# Designing a minibinder against an Rrf2 family regulator

How do you hold on to a surface that is greasy in the middle and charged around the rim? That is the problem posed by this site on an Rrf2 family transcriptional regulator from Bacteroidota. Its helices expose phenylalanine, isoleucine and leucine beside acidic and basic side chains, so a binder has to cover the former without stranding the latter away from water.

Here is the target: MFSNAAEYAIKACIWIALNSSEDRYVTINEIIEHTHLPRAFTAKTLQTLAKNKIVNSIKGPNGGFCIMHNKPEDISLLAIVQAIDGNGLIHNCVLGLDVCSDIKPCPAHPKFKPIRNEITNFLMNTSLKDLTRGIHEKEVFLKL

And here is our starting binder, 64 residues long: DSDFLRDFYLRRNPRNAAPLRRIAARLARLAADSRHSRFYRRLARFLRLLIAALRGRDRLFDSS

Predicted structure:
């Protein structure tokens, strides 16, 4: 559901969006250094994000990851969560198909249903650009 | 000018943090009363990540 992978994916996407451009790719080593994520887990997470077209991946020694220039405002947080966890947030919570640690019965819990709907609405209406908007301004200010 | 940058940084997303704070408070109550407390605490941690990102806090990336 809200797995560690989804959390890590959002952190990685924020970093890539802040630090990549058409001509500058962010390497996996750079991501690990600044997010402190496990290397193998980070590599798998980035492959999944690239497969789902959330990030652009270039292979080879000069390769890395970028987010295309106009992509941050178009990439919703829901798209990132869905790429990592599939439809689990929306459908498994509604249907009560929890995995090992969350046995049952989440979809029948009336107090959680409105909370899940609010979270889903927030993720749908919040873009990666919303999360990164002010950090670039802070970096510009500090260089002056 | 630092007031402008802080206002731009925080106010461009302030409305998105208020729903998350309300949700986190409701999750805390559910965690106290439910056998799903681990799930609700994990979800609350995820919401704290989003709040930190909306506020642009350095703690999103360990920058010690």
């Amino acid at each position: 559901m809200f797995s560690n992978a989804a959390e890590y994916a959002i952190k990685a996407c924020i970093w890539i969006a802040l630090n990549s451009s058409e001509d500058r790719y962010v390497t996996i080593n750079e991501i690990i250094e600044h997010t402190h994520l496990p290397r193998a887990f980070t590599a798998k997470t980035l492959q999944t994000l690239a497969k789902n077209k959330i990030v652009n991946s270039i292979k080879g020694p000069n390769g890395g990851f970028c987010i295309m220039h106009n992509k941050p405002e178009d990439i919703s947080l829901l798209a990132i969560v869905q790429a990592i966890d599939g439809n689990g947030l929306i459908h498994n919570c509604v249907l009560g198909l929890d995995v090992c640690s969350d046995i049952k019965p989440c979809p029948a819990h009336p107090k959680f249903k409105p909370i899940r709907n609010e979270i889903t609405n927030f993720l749908m209406n919040t873009s990666l650009k919303d999360l990164t908007r002010g950090i670039h301004e802070k970096e510009v200010f500090l260089k002056l | 000018d630092s007031d402008f940058l802080r206002d731009f940084y925080l106010r461009r997303n302030p409305r998105n943090a208020a729903p998350l704070r309300r949700i986190a408070a409701r999750l805390a109550r559910l965690a106290a009363d439910s056998r799903h407390s681990r799930f609700y605490r994990r979800l609350a941690r995820f919401l704290r990540l989003l709040i930190a990102a909306l506020r642009g806090r350095d703690r999103l990336f360990d920058s010690s």

Every structure and outcome we discuss comes from computation, with nothing measured at the bench.

The binder lays two helices across the site. The first covers the target's Phe112, Ile115 and Phe122, while the second reaches its Glu7, Ile10 and Leu131. In each round, a script mutates the running best, and we compare the variant with it.

## Round 1: phenylalanine 39 to proline

Phe39, in the binder's second helix, rests against the target's Met1 and Phe112. With proline there, the calculation has no preference, and we keep the starting design. Proline only grazes the target's Met1 and Leu95, and the binder's Leu60 leaves the target's Ile14. The aromatic ring seems dispensable here.

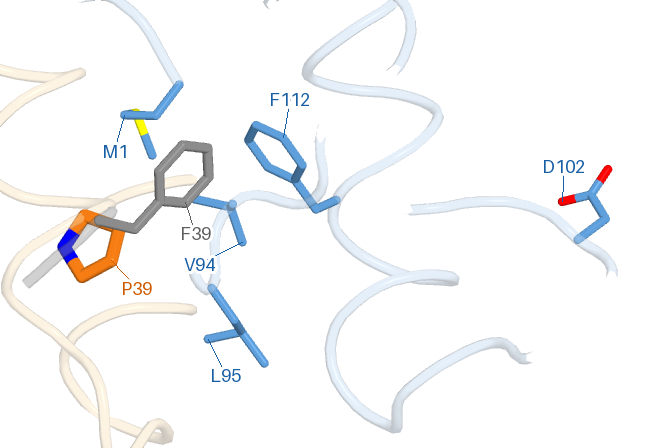
Phenylalanine 39 to proline near the target's Met1, Leu95 and Phe112, with the old side chain gray, the new one orange and target residues blue. These views use one predicted model apiece and draw its polar contacts as dashes; the text goes by what most predictions agree on, which may be fewer bonds.

## Round 2: asparagine 13 to tyrosine

Asn13, in the first helix, has no lasting partner on the target. The mutation is neither favored nor disfavored, so we leave it behind. Tyrosine meets the target's Arg133, and the binder shifts, bringing its Phe39 and Tyr40 against the target's Pro105. Extra contacts need not mean stronger predicted binding.

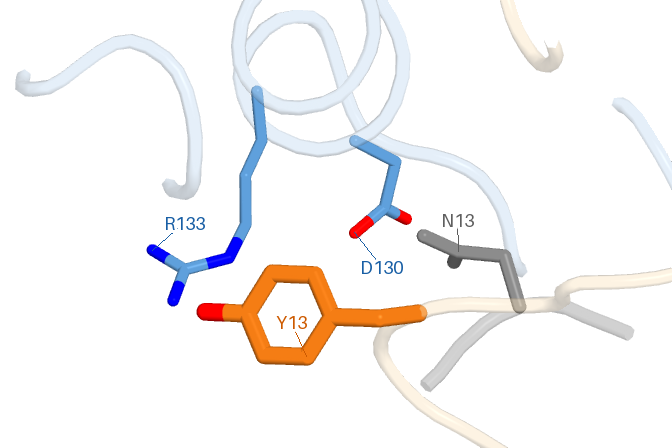
Asparagine 13 to tyrosine near the target's Asp130 and Arg133, with the old binder overlaid on the new pose.

## Round 3: leucine 5 to glutamate, leucine 43 to alanine, leucine 60 to valine

Leu5 sits away from the interface. Leu43, in the second helix, touches the target's Phe2, Phe112 and Ile119, and Leu60, in the tail, touches its Ile14. The calculation rates the variant about even, and the running best stands. The binder resettles, with Glu5 making no contact and Ala43 and Val60 only light ones. The contacts do not explain why these losses cost so little.

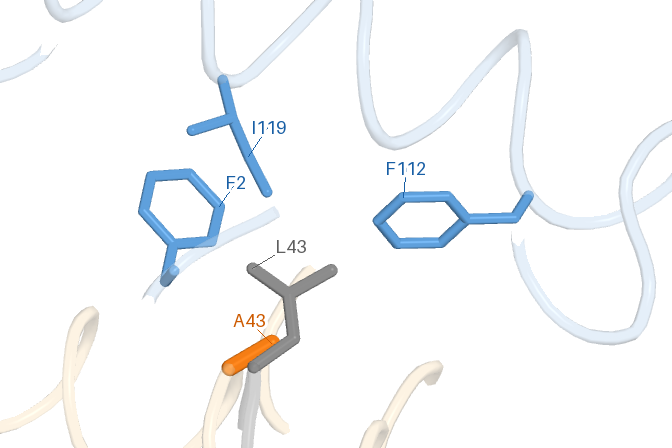
Leucine 43 to alanine beside the target's Phe2, Phe112 and Ile119.

## Round 4: asparagine 16 to tyrosine

Asn16, in the first helix, makes no consistent contact. Again the calculation is indifferent, and we keep asparagine. The binder moves, and the new ring merely brushes the target's Phe122, probably burying too little surface to matter.

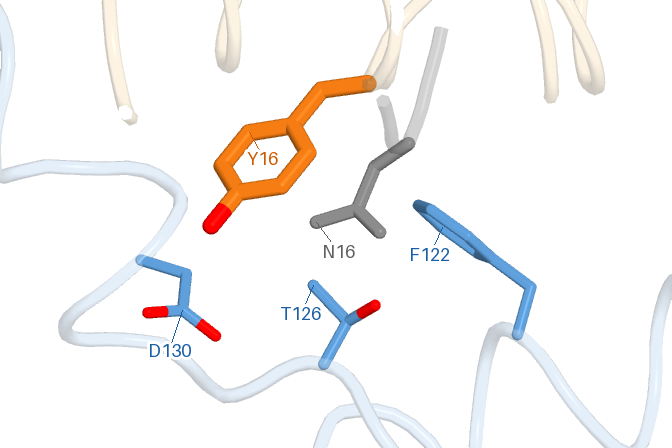
Asparagine 16 to tyrosine near the target's Phe122, Thr126 and Asp130.

## Round 5: tyrosine 40 to proline, leucine 43 to valine, arginine 45 to methionine

All three sit in the second helix. Tyr40 leans on the target's Phe112, Leu43 lies among its Phe2, Phe112 and Ile119, and Arg45 forms a salt bridge with its Glu7. This combination is disfavored by the calculation and dropped. No reliable placement emerges. Proline can disrupt a helix and methionine cannot form the salt bridge, but we cannot separate these effects.

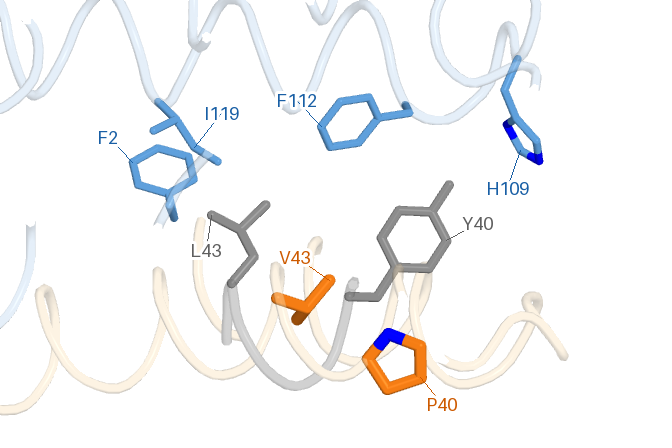
Leucine 43 to valine and tyrosine 40 to proline, overlaid on the earlier pose near the target's Phe2, Phe112 and Ile119.

## Round 6: leucine 20 to methionine

Leu20, in the first helix, sits against the target's Phe122. The result is a draw, and leucine stays. Methionine holds the same partner while the binder shifts, gaining the target's Pro105 and Ile135 but loosening around its Leu123 and Leu131. Either greasy side chain appears to serve.

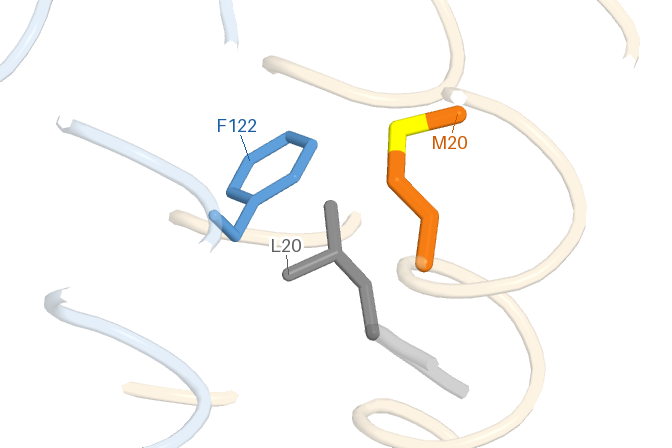
Leucine 20 to methionine against the target's Phe122.

## Round 7: tyrosine 40 to phenylalanine

Tyr40 contacts the target's Phe112 from the second helix. Removing its hydroxyl leaves the calculation unmoved, so the running best is unchanged. Phenylalanine keeps that contact, although the binder's Leu30 slips off the target's Ile115. The ring, we infer, does the work.

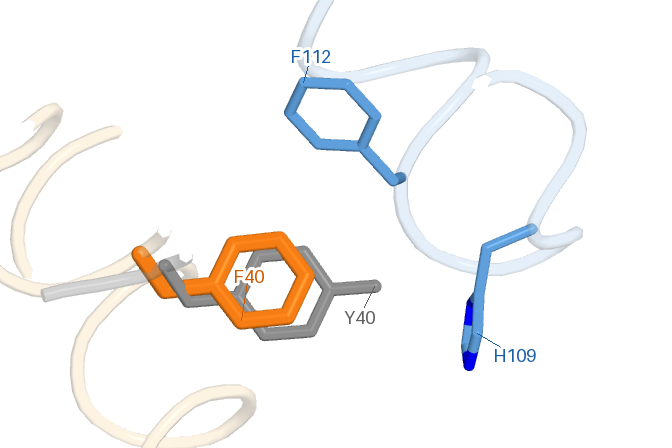
Tyrosine 40 to phenylalanine beside the target's His109 and Phe112.

## Round 8: arginine 38 to asparagine, phenylalanine 39 to threonine, glycine 56 to lysine

Arg38 has no regular partner, Phe39 touches the target's Met1 and Phe112, and Gly56, just past the second helix, skims its Ile135. The calculation disfavors the set, and we discard it. The binder's position becomes uncertain. Since proline is tolerated at 39, losing the ring is an unlikely explanation on its own; the turn may need glycine's flexibility, but that is conjecture.

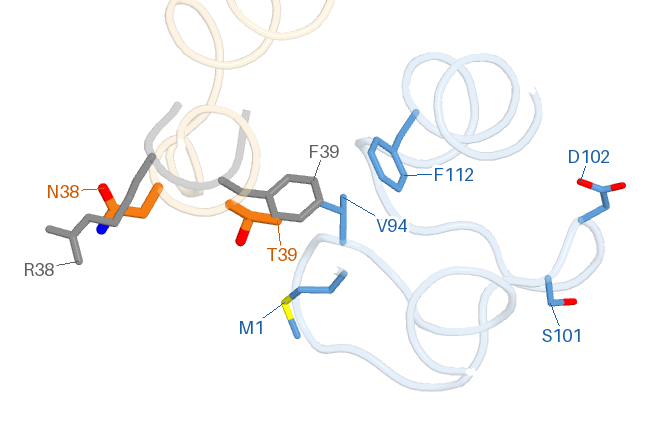
Phenylalanine 39 to threonine and arginine 38 to asparagine near the target's Met1, Asp102 and Phe112.

## Round 9: arginine 12 to tryptophan, phenylalanine 46 to alanine, leucine 50 to tyrosine

Arg12 makes no stable contact. In the second helix, Phe46 touches the target's Phe2, Glu7, Ile10 and Leu123, and Leu50 its Ile10 and Phe122. The variant is disfavored and set aside. It yields no trustworthy complex. Alanine may leave a cavity, and tyrosine may force a bulky, polar group into a greasy patch.

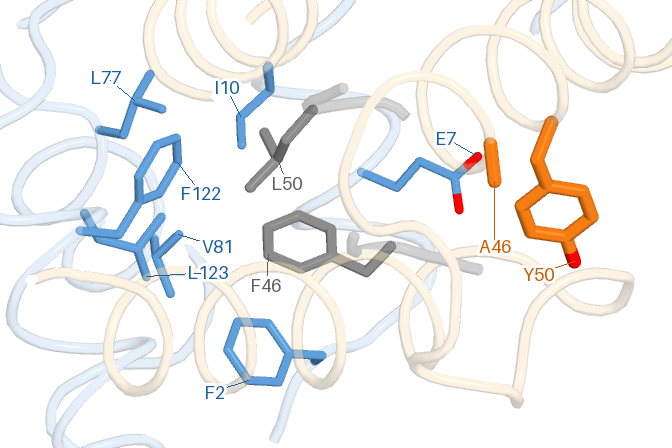
Phenylalanine 46 to alanine and leucine 50 to tyrosine, overlaid on the earlier pose near the target's Glu7, Ile10 and Phe122.

## Round 10: phenylalanine 39 to valine, tyrosine 40 to methionine, leucine 50 to tryptophan

Phe39 and Tyr40 share the target's Phe112, while Leu50 meets its Ile10 and Phe122. The calculation comes down against these mutations, and none is kept. With no dependable structure, we can only suspect crowding by tryptophan, or the loss of both rings beside the target's Phe112.

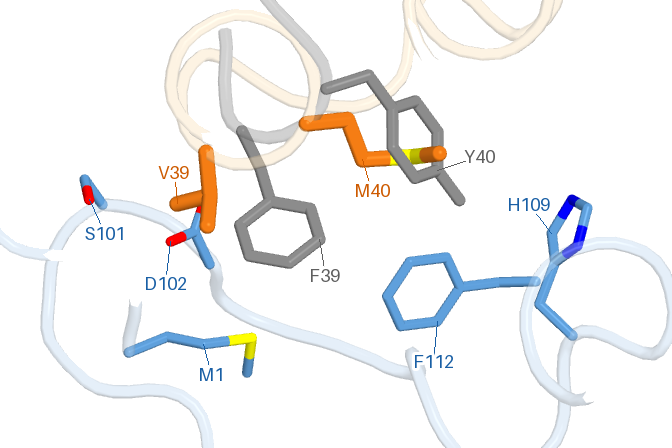
Phenylalanine 39 to valine and tyrosine 40 to methionine, overlaid on the earlier pose near the target's Met1, His109 and Phe112.

## Round 11: leucine 27 to alanine

Leu27, in the first helix, spans the target's Phe112 and Ile115. Alanine is disfavored, so leucine remains. This mutation alone is enough to make the binder's placement doubtful. A methyl group probably cannot fill the space between those hydrophobic side chains.

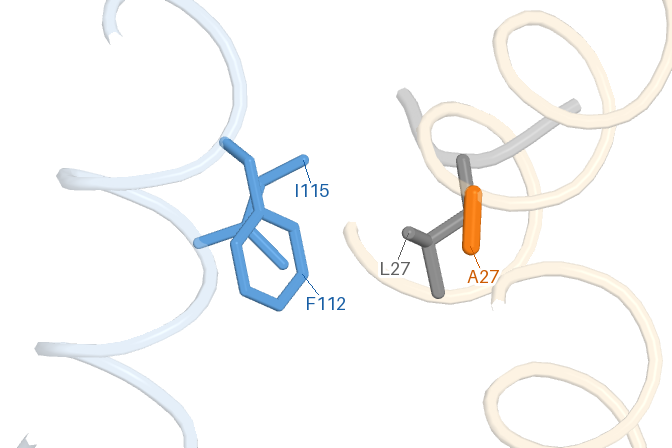
Leucine 27 to alanine beside the target's Phe112 and Ile115.

## Round 12: asparagine 16 to leucine

We return to Asn16, which has no firm partner. Leucine is favored by the calculation, giving us a new running best. It lies against the target's Asp130, and the binder's Arg42 picks up the target's Met1. Tyrosine brings no gain here, so leucine's shape and liking for helices may matter more than bulk.

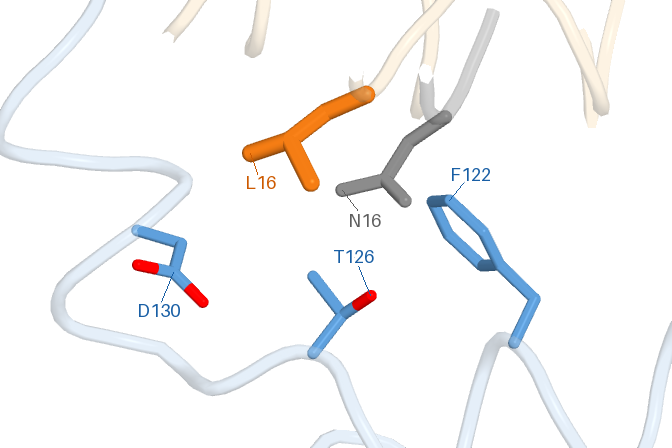
Asparagine 16 to leucine near the target's Phe122, Thr126 and Asp130.

## Round 13: serine 63 to proline

Ser63, near the tip of the tail, touches the target's His36. The calculation favors proline, and we carry it forward. That contact persists, perhaps steadied by a stiffer backbone. Elsewhere, the binder's own His36 hydrogen-bonds to the backbone of the target's Ser101, and its Phe39 reaches the target's Lys104, while its Arg42 lets go.

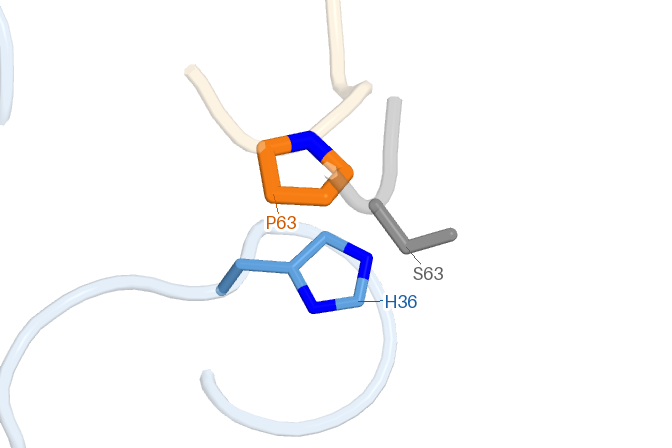
Serine 63 to proline against the target's His36.

## Round 14: arginine 6 to asparagine, leucine 43 to phenylalanine, alanine 53 to valine

Arg6 is free of the target. Leu43 nestles among the target's Phe2, Phe112 and Ile119, and Ala53 meets its Leu131. The variant is strongly disfavored, and we abandon it. No convincing arrangement is found. Both interface residues grow, so overpacking is plausible, though neither can be singled out.

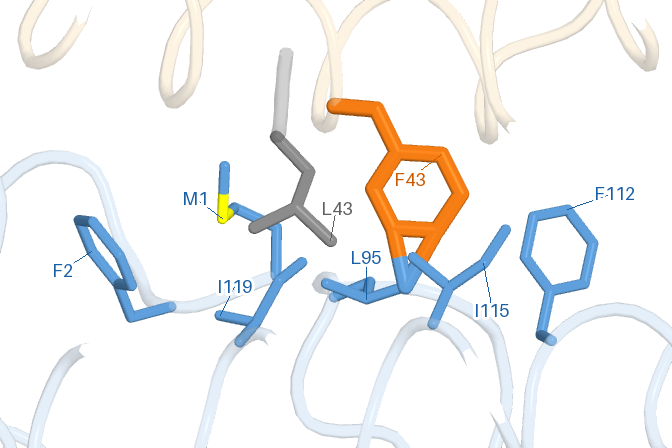
Leucine 43 to phenylalanine among the target's Phe2, Leu95, Phe112 and Ile119.

## Round 15: leucine 10 to glutamate, arginine 35 to methionine, leucine 50 to phenylalanine

Leu10 grazes the target's Glu137, Arg35 in the connecting loop pairs with its Asp102, and Leu50 now touches its Leu77, Phe122 and Leu131. The calculation heavily disfavors this trio, so the running best holds. Phe50 adds the target's Ile10 and Leu123, but Glu10 and Met35 find no partners, and the binder's His36 loses its hydrogen bond to the target's Ser101. The broken salt bridge, an acid near an acid, or a crowded ring could each contribute.

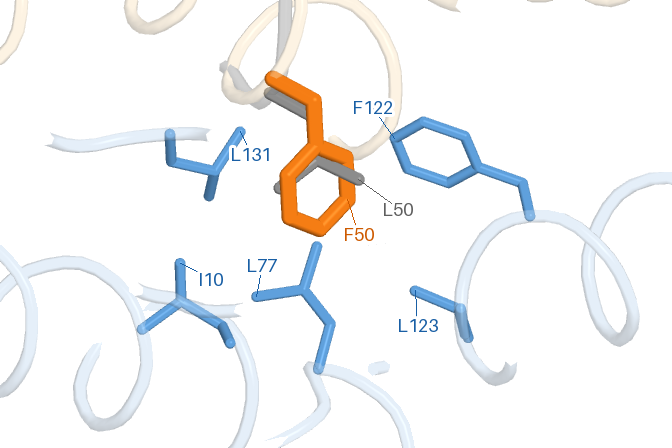
Leucine 50 to phenylalanine among the target's Ile10, Leu77, Phe122, Leu123 and Leu131.

## Round 16: histidine 36 to tyrosine, arginine 55 to leucine, leucine 60 to valine

The binder's His36, in the connecting loop, hydrogen-bonds to the backbone of the target's Ser101 and Asp102 and touches its Lys104 and Pro105. Arg55 has no partner, and Leu60 meets the target's Ile14. Together the mutations are favored, and all enter the running best. Tyr36 trades the hydrogen bonds for contact with the target's Pro105 and Pro107, while the binder's Phe39 and Tyr40 leave that loop. Leu55 stays unengaged and Val60 touches only lightly. Aromatic rings pair well with prolines, which may help, but the credit is shared.

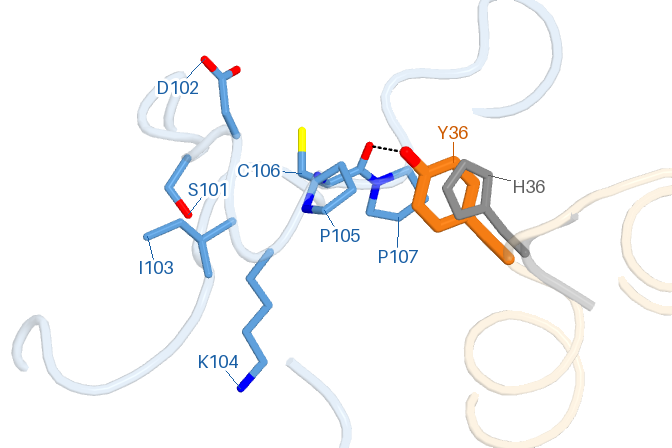
Histidine 36 to tyrosine beside the target's loop from Ser101 to Pro107.

## Round 17: tyrosine 9 to histidine, proline 19 to glutamine, leucine 49 to methionine

In the first helix, Tyr9 lies against the target's Arg133 and Glu137, and Pro19 makes no lasting contact. In the second, Leu49 covers the target's Glu7, Ile10 and Lys11. The calculation favors this set, and we adopt it. His9 hydrogen-bonds to the target's Arg133, Gln19 and Leu16 reach its Phe122, and Met49 keeps leucine's partners. The binder's Arg12 also bonds to the backbone of the target's Asn125. Removing proline may let the helix settle closer, though no mutation is tested alone.

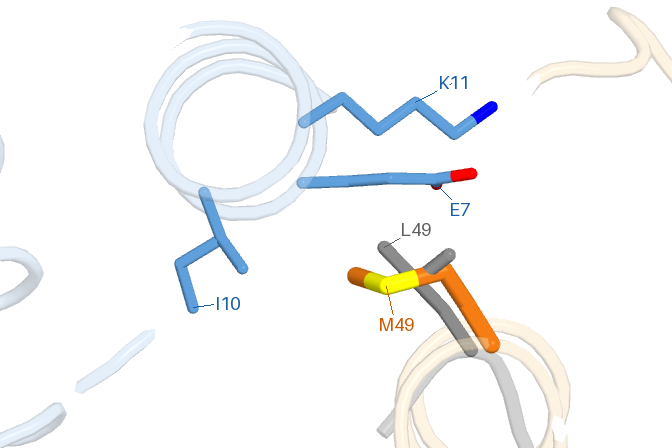
Leucine 49 to methionine against the target's Glu7, Ile10 and Lys11.

## What this target wants

The best design overall keeps the mutations of rounds 12, 13, 16 and 17. The calculation strongly favors it over the start and is confident of its interface.

Its sequence is: DSDFLRDFHLRRNPRLAAQLRRIAARLARLAADSRYSRFYRRLARFLRMLIAALLGRDRVFDPS

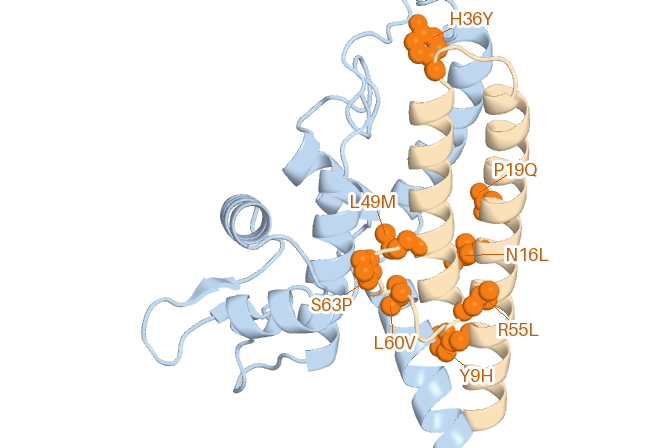
The final complex, with the target pale blue, the binder pale orange and side chains that differ from the start as orange spheres.

The predictions favor a hydrophobic center that fits without crowding. On the binder's first helix, Leu27 against the target's Phe112 and Ile115 has the clearest support. Leu16 and a leucine or methionine at 20 cover the target's Phe122, with Ile23 and Leu30 continuing the stripe. The second helix supplies a ring at 40 and Leu43 for the target's Phe112, Phe46 and medium-sized greasy side chains at 49 and 50 for its Ile10, and a small Ala53 for its Leu131.

Around the rim, the favored design matches the target's chemistry. Arg26 pairs with the target's Glu118, Arg12 with its Asp130, and His9 hydrogen-bonds to its Arg133. Tyr36 arrives in a favored set, and in the tail Phe61 covers the target's Ile14 and Trp15 while Pro63 meets its His36.

Finally, the predictions argue against shrinking Leu27 to alanine. More tentatively, since these mutations come only in groups, they warn against aromatic residues at 43 or 50, a larger residue at 53, stripping Phe46 and removing salt bridges. Whether any of these designs really binds remains a question for experiment.